Nanobody mutations against a pentapeptide repeat protein

The target, a pentapeptide repeat protein from Chroococcidiopsis cubana: MDLKNFYFHTANLSNADFRGTNLSNANLFGANLVNTNLSNANLSNSLLCFVKWGNTNLNGAIVKGARFDDDYWLSETQRRDLIERGAIFIVHDESKSYHTAEDCQ

The starting nanobody: QVQLVESGGGLVQAGGSLTLSCVASGRTHSTLVTGWFRQAPGKEREFVAAINWYDGSTNYADSVKGRFTISRDDAKNTVYLQMNSLKPEETAVYYCAADRGGFLSTDPSDYAYWGQGTQVTVSS

Structure prediction before any mutation:
């Protein structure tokens, strides 16, 4: 399935089957990916900040240039694995009192 | 990680108004959605309204559309629920809830964080 450049901003994609799907450059900001299968999906250069994770399968996914936010929703082991595969983890400015997405750009 | 505290509940006559507040603290930048749920005695917790902090989009239960307004104040990390034209059947404990994703879910199981609740009693 080819979903390159798709706009999934804040979408409910829970329980979806995206195995082997091309999601390169997709906007997944704030999407719900609980129980979503992304095994072997192409997530290169996608935007994945504020994503709701939970039982999400990223095994074999291409994550080079994919942008994640730095929080503890992912384990330290998961975070290191994704970084090793070329993911970029964005650090939020914790001095801000507002909910904001600027840091994830 | 995120703590939510409701206030503003009380006793009001039918047709009256109340404003509820939900103040968030802790790692509040990690949650994009705040919602209101309510639970009457012997009933399940039901969706009332939700707001997305990023774009201000809202979702309302059909039973409250046109009477209730959800809003936010970013500087105070506070979400408000303005309730007008209140009905006796809206007597319930009202709960604030928050979640990381941006989807305005009506399902209470989708929300990770919950406040203690505030009682609203609407007398006939």
């Amino acid at each position: 399935m080819d979903l390159k450049n798709f706009y999934f901003h804040t979408a409910n994609l829970s329980n979806a089957d995206f195995r082997g799907t091309n999601l390169s450059n997709a906007n997944l900001f704030g999407a719900n990916l609980v129980n979503t299968n992304l095994s072997n999906a192409n997530l290169s250069n996608s935007l994945l900040c504020f994503v709701k994770w939970g039982n999400t399968n990223l095994n074999g996914a291409i994550v080079k240039g994919a942008r994640f936010d730095d929080d503890y929703w992912l384990s330290e082991t998961q975070r290191r694995d994704l970084i090793e595969r070329g993911a970029i983890f964005i650090v939020h400015d914790e001095s801000k009192s507002y909910h904001t997405a600027e840091d994830c750009q | 990680q995120v703590q939510l505290v409701e206030s503003g509940g009380g006793l009001v006559q039918a047709g009256g108004s109340l404003t509820l507040s939900c103040v968030a603290s802790g790692r509040t930048h990690s949650t994009l959605v705040t919602g209101w749920f309510r639970q009457a005695p012997g009933k399940e917790r039901e969706f009332v309204a939700a707001i997305n902090w990023y774009d201000g989009s809202t979702n309302y239960a059909d039973s409250v559309k046109g009477r209730f307004t959800i809003s936010r104040d970013d500087a105070k990390n506070t979400v408000y629920l303005q309730m007008n034209s209140l009905k006796p059947e809206e007597t319930a404990v009202y709960y604030c809830a928050a979640d990381r994703g941006g989807f305005l879910s009506t399902d209470p199981s989708d929300y990770a964080y919950w406040g203690q609740g505030t009682q609203v009693t609407v007398s006939s």

The site is mostly loops, covering target H9 to N12, F29 to N32, F50 to W53, D69 to W73, and the stretch from E94 to H99. At the start, the binder's CDR1 sets L32 against target F29 and F50, while CDR2 lays W53 on target H99. In CDR3, D99 forms a salt bridge with target K52, and R100 pairs with target D69 and D71.

All structures and binding effects here come from computation, not measurement. Numbering is sequential along each chain rather than by an antibody scheme, and residues are the binder's unless marked as the target's. Each variant is made from and compared with the working design, the best so far.

Q: What does R100S+F103I in CDR3 do?

A: The modelled interaction gets weaker. Besides forming salt bridges, R100 lies against target F50, V51 and W73, while F103 rests on target N12. Serine lacks arginine's reach and charge, a plausible cause, but the variant has no reliable pose to inspect.

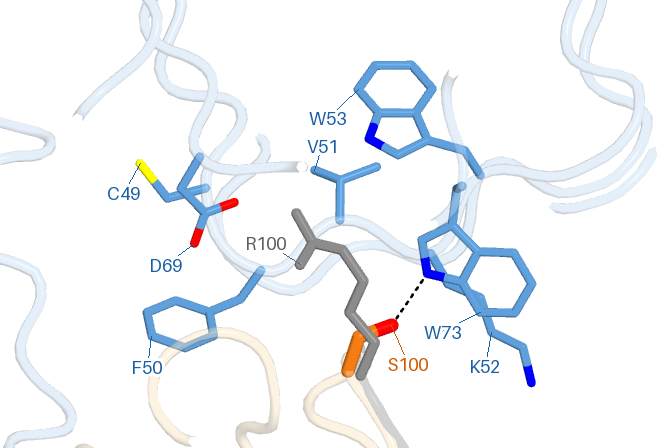
R100S near target F50, D69 and W73, with the old side chain gray, the new one orange and target residues blue. These views use one predicted model apiece and draw its polar contacts as dashes; the text follows the consensus of the predictions, so the two can differ.

Q: How does R100K+G102S fare?

A: The modelled interaction is much weaker, and the binder's placement is uncertain. Lysine keeps the charge but lacks arginine's flat, hydrogen-bonding tip. G102 bonds backbone to backbone with target G30, where a side chain might crowd the fit. Either mutation could be responsible.

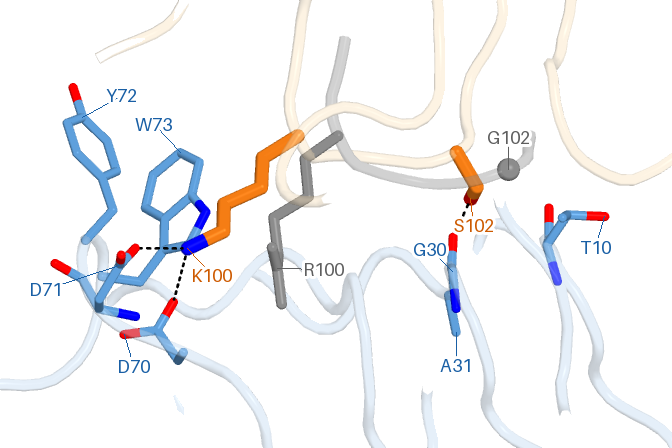
R100K+G102S with target G30, D71 and W73.

Q: What follows from T28L in CDR1 with Y113P in CDR3?

A: The modelled interaction is essentially unchanged, so the starting design stays. T28 only grazes target H99, whereas L28 settles against target Y98. P113 gives up a faint contact with target Y72. These changes may matter little or may cancel.

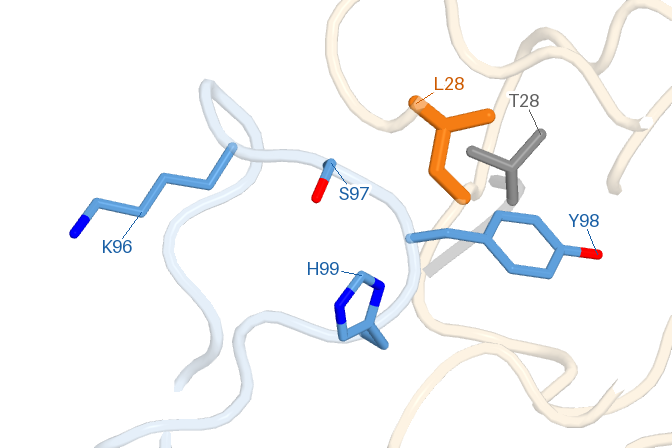
T28L beside target Y98 and H99.

Q: What is the effect of R27H+D99Y?

A: It weakens the modelled interaction. R27 in CDR1 merely brushes target D70 and Y72, but D99 pairs with target K52. Losing that opposite charge seems the likelier cause, though no dependable pose confirms it.

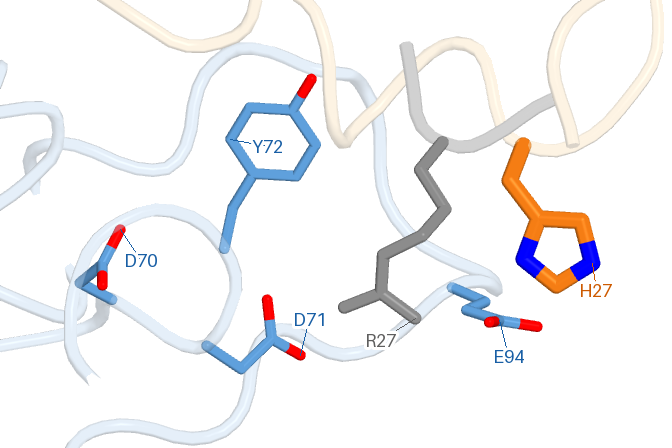
R27H near target D70, Y72 and E94.

Q: How does T28Y+R100S compare?

A: The modelled interaction comes out weaker, with no clear placement. T28 has little contact to lose, and both variants containing R100S fall behind, which points toward the missing arginine without isolating it.

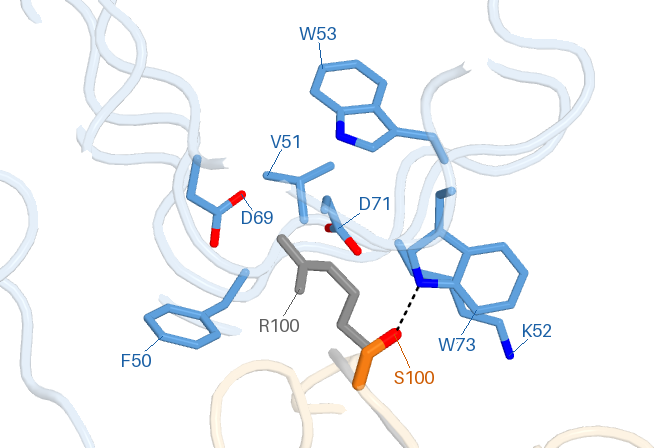
R100S among target F50, D69, D71 and W73.

Q: What happens with T28P+D110Y?

A: The modelled interaction gets stronger, and this becomes the working design. In CDR3, Y110 keeps the backbone hydrogen bond to target K52 and adds packing against target N32 and K52. P28 makes no lasting contact, but R27 now meets target E94, and H29 meets target K96 and S97. Proline may help by shaping CDR1, though either mutation could supply the gain.

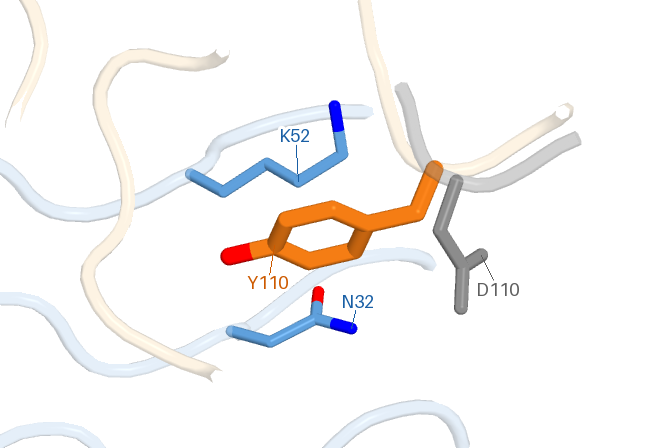
D110Y beside target N32 and K52.

Q: What does F103Q+A112Q in CDR3 do?

A: It strengthens the modelled interaction, and both mutations carry forward. Q103 still rests on target N12 and adds a hydrogen bond to target N32, so an amide may suit this polar patch better than a phenyl ring. Position 112 loses its slight touch on target W73.

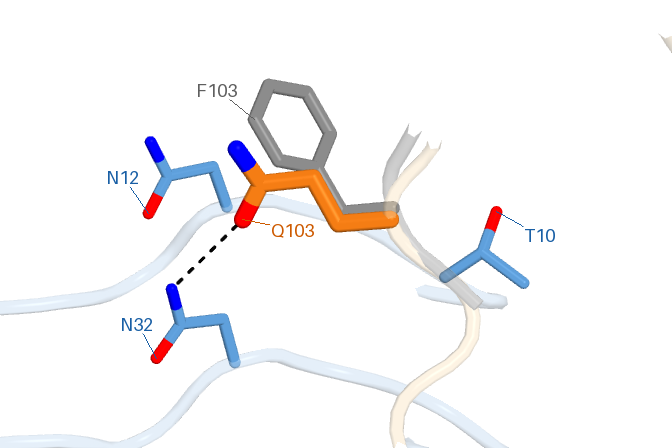
F103Q with target T10, N12 and N32.

Q: How does R27K+P108E+Y110D fare?

A: The modelled interaction gets far weaker. R27 lies against target Y72 and forms a salt bridge with target E94, which K27 hardly reaches. D110 trades tyrosine's packing for a salt bridge with target K52, while position 108 in CDR3 has no stable contact either way. Q103 also changes hydrogen-bond partners.

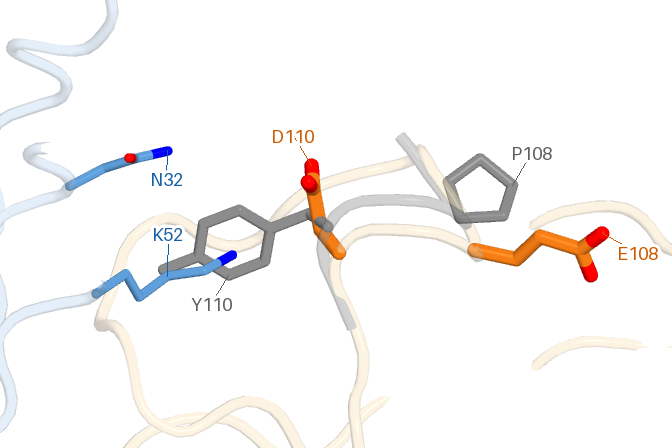
P108E+Y110D with target N32 and K52.

Q: What comes of H29Q in CDR1 with D55L in CDR2?

A: A much weaker modelled interaction results. H29 hydrogen-bonds to the backbone of target E94 and K96 and nestles against target K96 to Y98, whereas Q29 only skims the area. L55 gains packing on target H9, and CDR1 gains bonds to target H99, apparently without compensating.

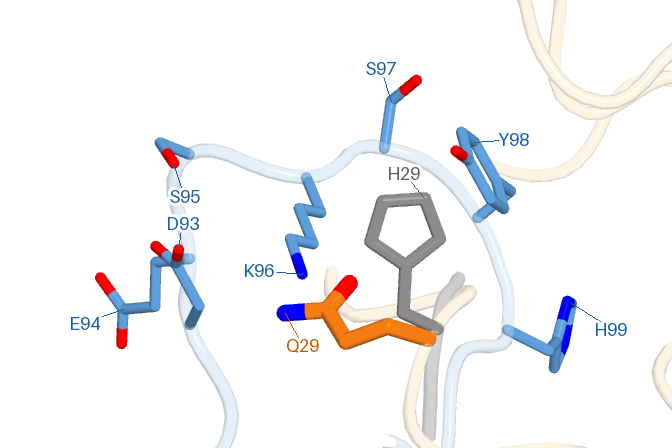
H29Q along target D93 to H99.

Q: What does P108E+Y110D do on its own?

A: The modelled interaction weakens. E108 makes no stable contact, and D110 again swaps packing on target N32 and K52 for a salt bridge. The drop is larger when R27K is included, which suggests that arginine is useful at 27.

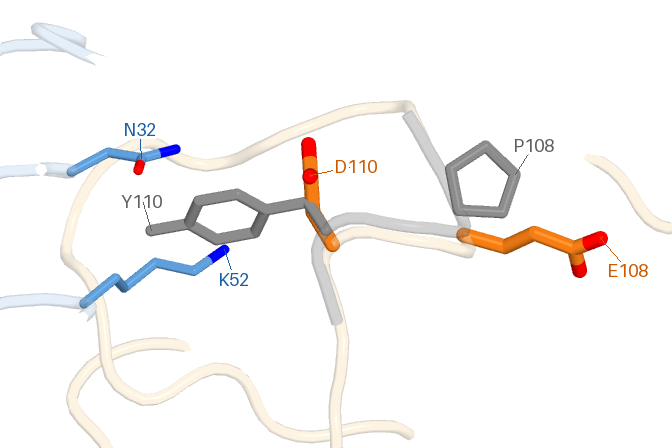
P108E+Y110D shown with target N32 and K52.

Q: What is the effect of T31Q+D55N?

A: The modelled interaction is weaker. T31 in CDR1 hydrogen-bonds to target Y98 through backbone and side chain, and the longer Q31 loses that hold, possibly explaining the decline. N55 also drops a faint contact with target H9, and Y54 leaves target T100.

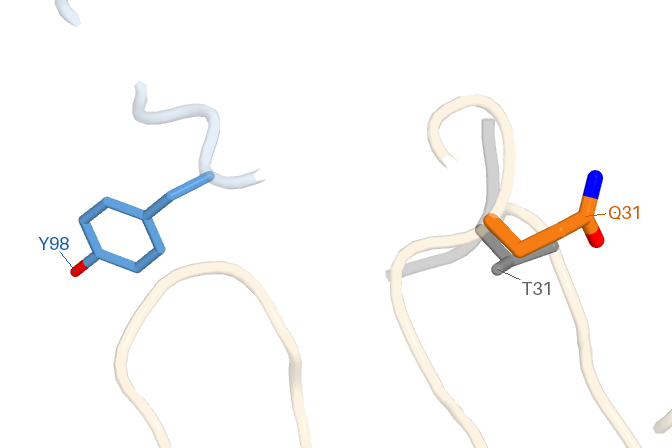
T31Q near target Y98.

Q: What happens with N52D+D55E+Y110D?

A: The modelled interaction gets far stronger, making this the working design. Neither new CDR2 acid contacts the target steadily, where N52 and D55 grazed target T10 and H9. The restored D110 keeps only the backbone bond to target K52. H29, T31 and L32 gain contacts with target H99, while H29 loses its bonds to target E94 and K96. Since other variants with Y110D fall behind, the CDR2 pair may help indirectly, but the contacts do not explain so large a gain.

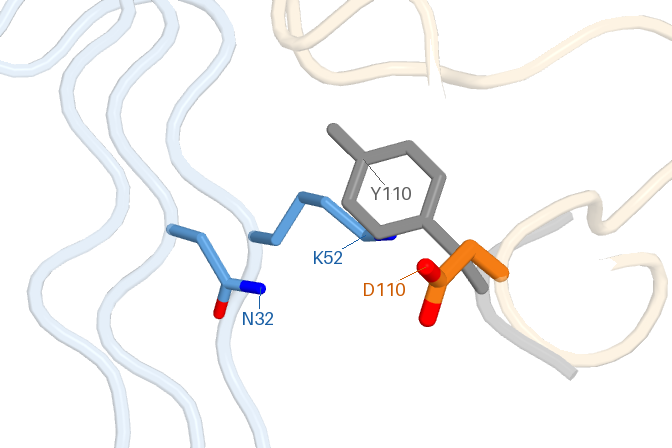
Y110D beside target N32 and K52.

Q: How does R100A+Y113F compare?

A: The modelled interaction weakens sharply. A100 touches only target K52, losing arginine's salt bridges, aromatic packing and bond to the backbone of target V51. H29 loses contacts too. F113 gains packing on target Y72, seemingly a poor exchange.

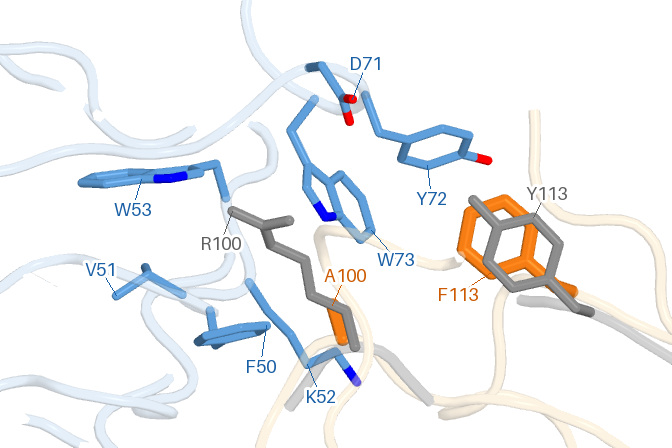
R100A+Y113F among target F50, K52, D71, Y72 and W73.

Q: What follows from T31I+Q103G+Q112E?

A: The modelled interaction becomes much weaker. In the working design, Q103 now bonds to the backbone of target T10 and G30 and rests on target N12, contacts that glycine loses. I31 gives up the backbone bond to target H99, and E112 exchanges packing on target W73 for a hydrogen bond to target Y72. Any of these could contribute.

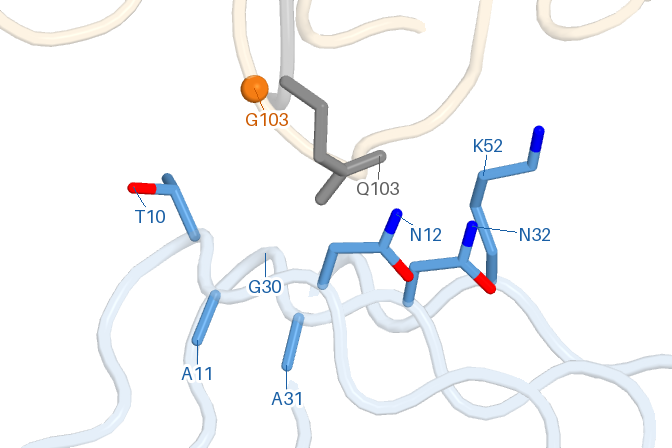
Q103G with target T10, N12 and G30.

Q: What does S30R+D99Y do?

A: It greatly weakens the modelled interaction and leaves no trustworthy pose. D99Y again removes the charge that pairs with target K52. S30 in CDR1 lightly touches target F50 and Y98, where a bulky arginine may also fit poorly.

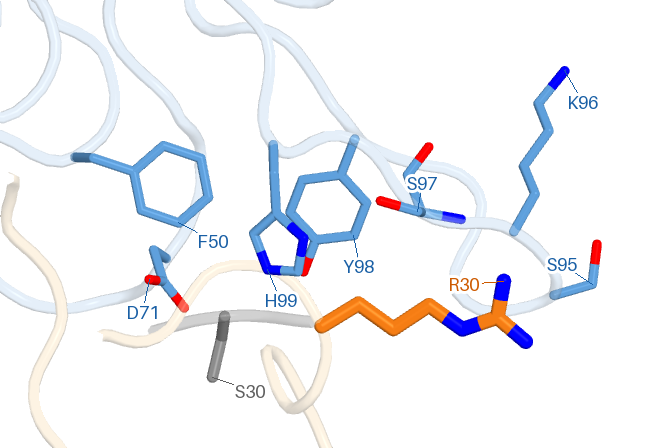
S30R overlaid on the working design's pose, near target F50 and Y98.

Q: How does Q103F+Q112L fare?

A: The modelled interaction is far weaker. Packing on target N12 and W73 survives, but phenylalanine cannot make glutamine's bonds to the target backbone, and H29 and T31 lose their bonds to target H99. This fits a preference for an amide at 103, although that position never changes alone.

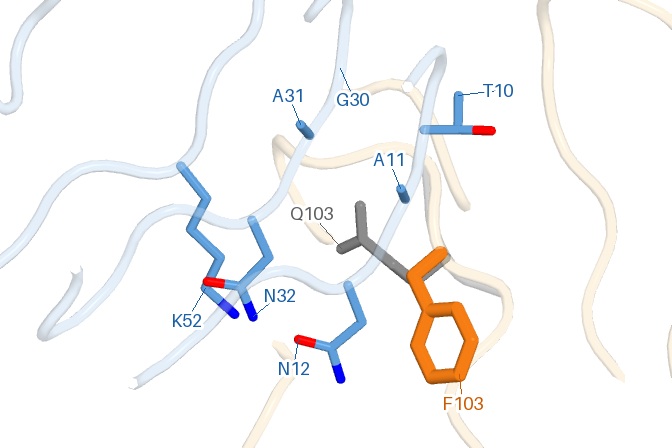
Q103F with target T10, N12 and G30.

Q: What comes of L32F+D99E+G101N?

A: The modelled interaction gets much weaker, and the binder cannot be placed reliably. L32 fits against target F29, F50 and H99, D99 pairs with target K52, and G101 skims target G30, F50 and K52. Each replacement is larger, so crowding is a reasonable guess.

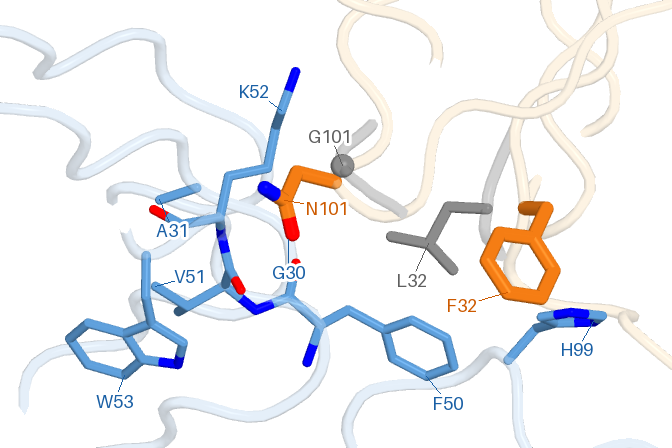
L32F+G101N overlaid on the working design's pose, near target G30, F50, K52 and H99.

The best design overall carries T28P+N52D+D55E+F103Q+A112Q, and its modelled interaction is far stronger than the starting one. Its sequence is: QVQLVESGGGLVQAGGSLTLSCVASGRPHSTLVTGWFRQAPGKEREFVAAIDWYEGSTNYADSVKGRFTISRDDAKNTVYLQMNSLKPEETAVYYCAADRGGQLSTDPSDYQYWGQGTQVTVSS

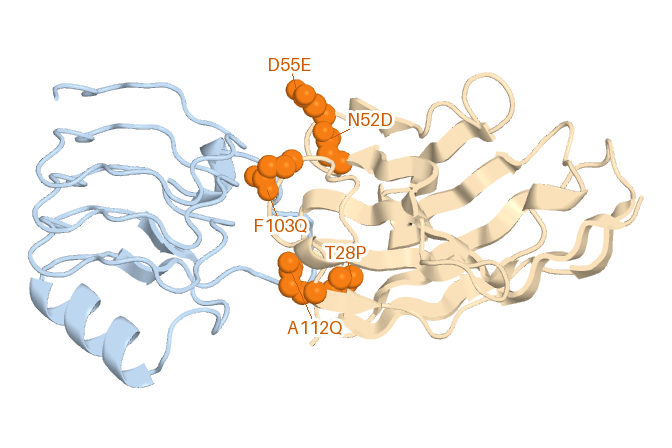
The final complex, with the target pale blue, the binder pale orange and side chains that differ from the start as orange spheres.

The predictions favor a CDR3 that matches the target's charges: arginine at 100 for target D69, D71 and the nearby aromatic rings, and aspartate at 99 for target K52. They also favor glycine at 102 and glutamine at 103, which bond to the target's backbone. Position 110 bonds through its own backbone as either aspartate or tyrosine.

In CDR1, the favored design has R27 pairing with target E94, H29 and T31 holding the target loop around H99, and L32 against target F29 and F50. In CDR2, aromatic W53 and Y54 cover target H99 and H9. Proline at 28 and acids at 52 and 55 accompany gains without steady contacts of their own. Because mutations come in groups, single-position preferences remain inferences, but the predictions argue against replacing R100, D99 or H29, removing the amide at 103, or adding bulk at 32, 101 and 102.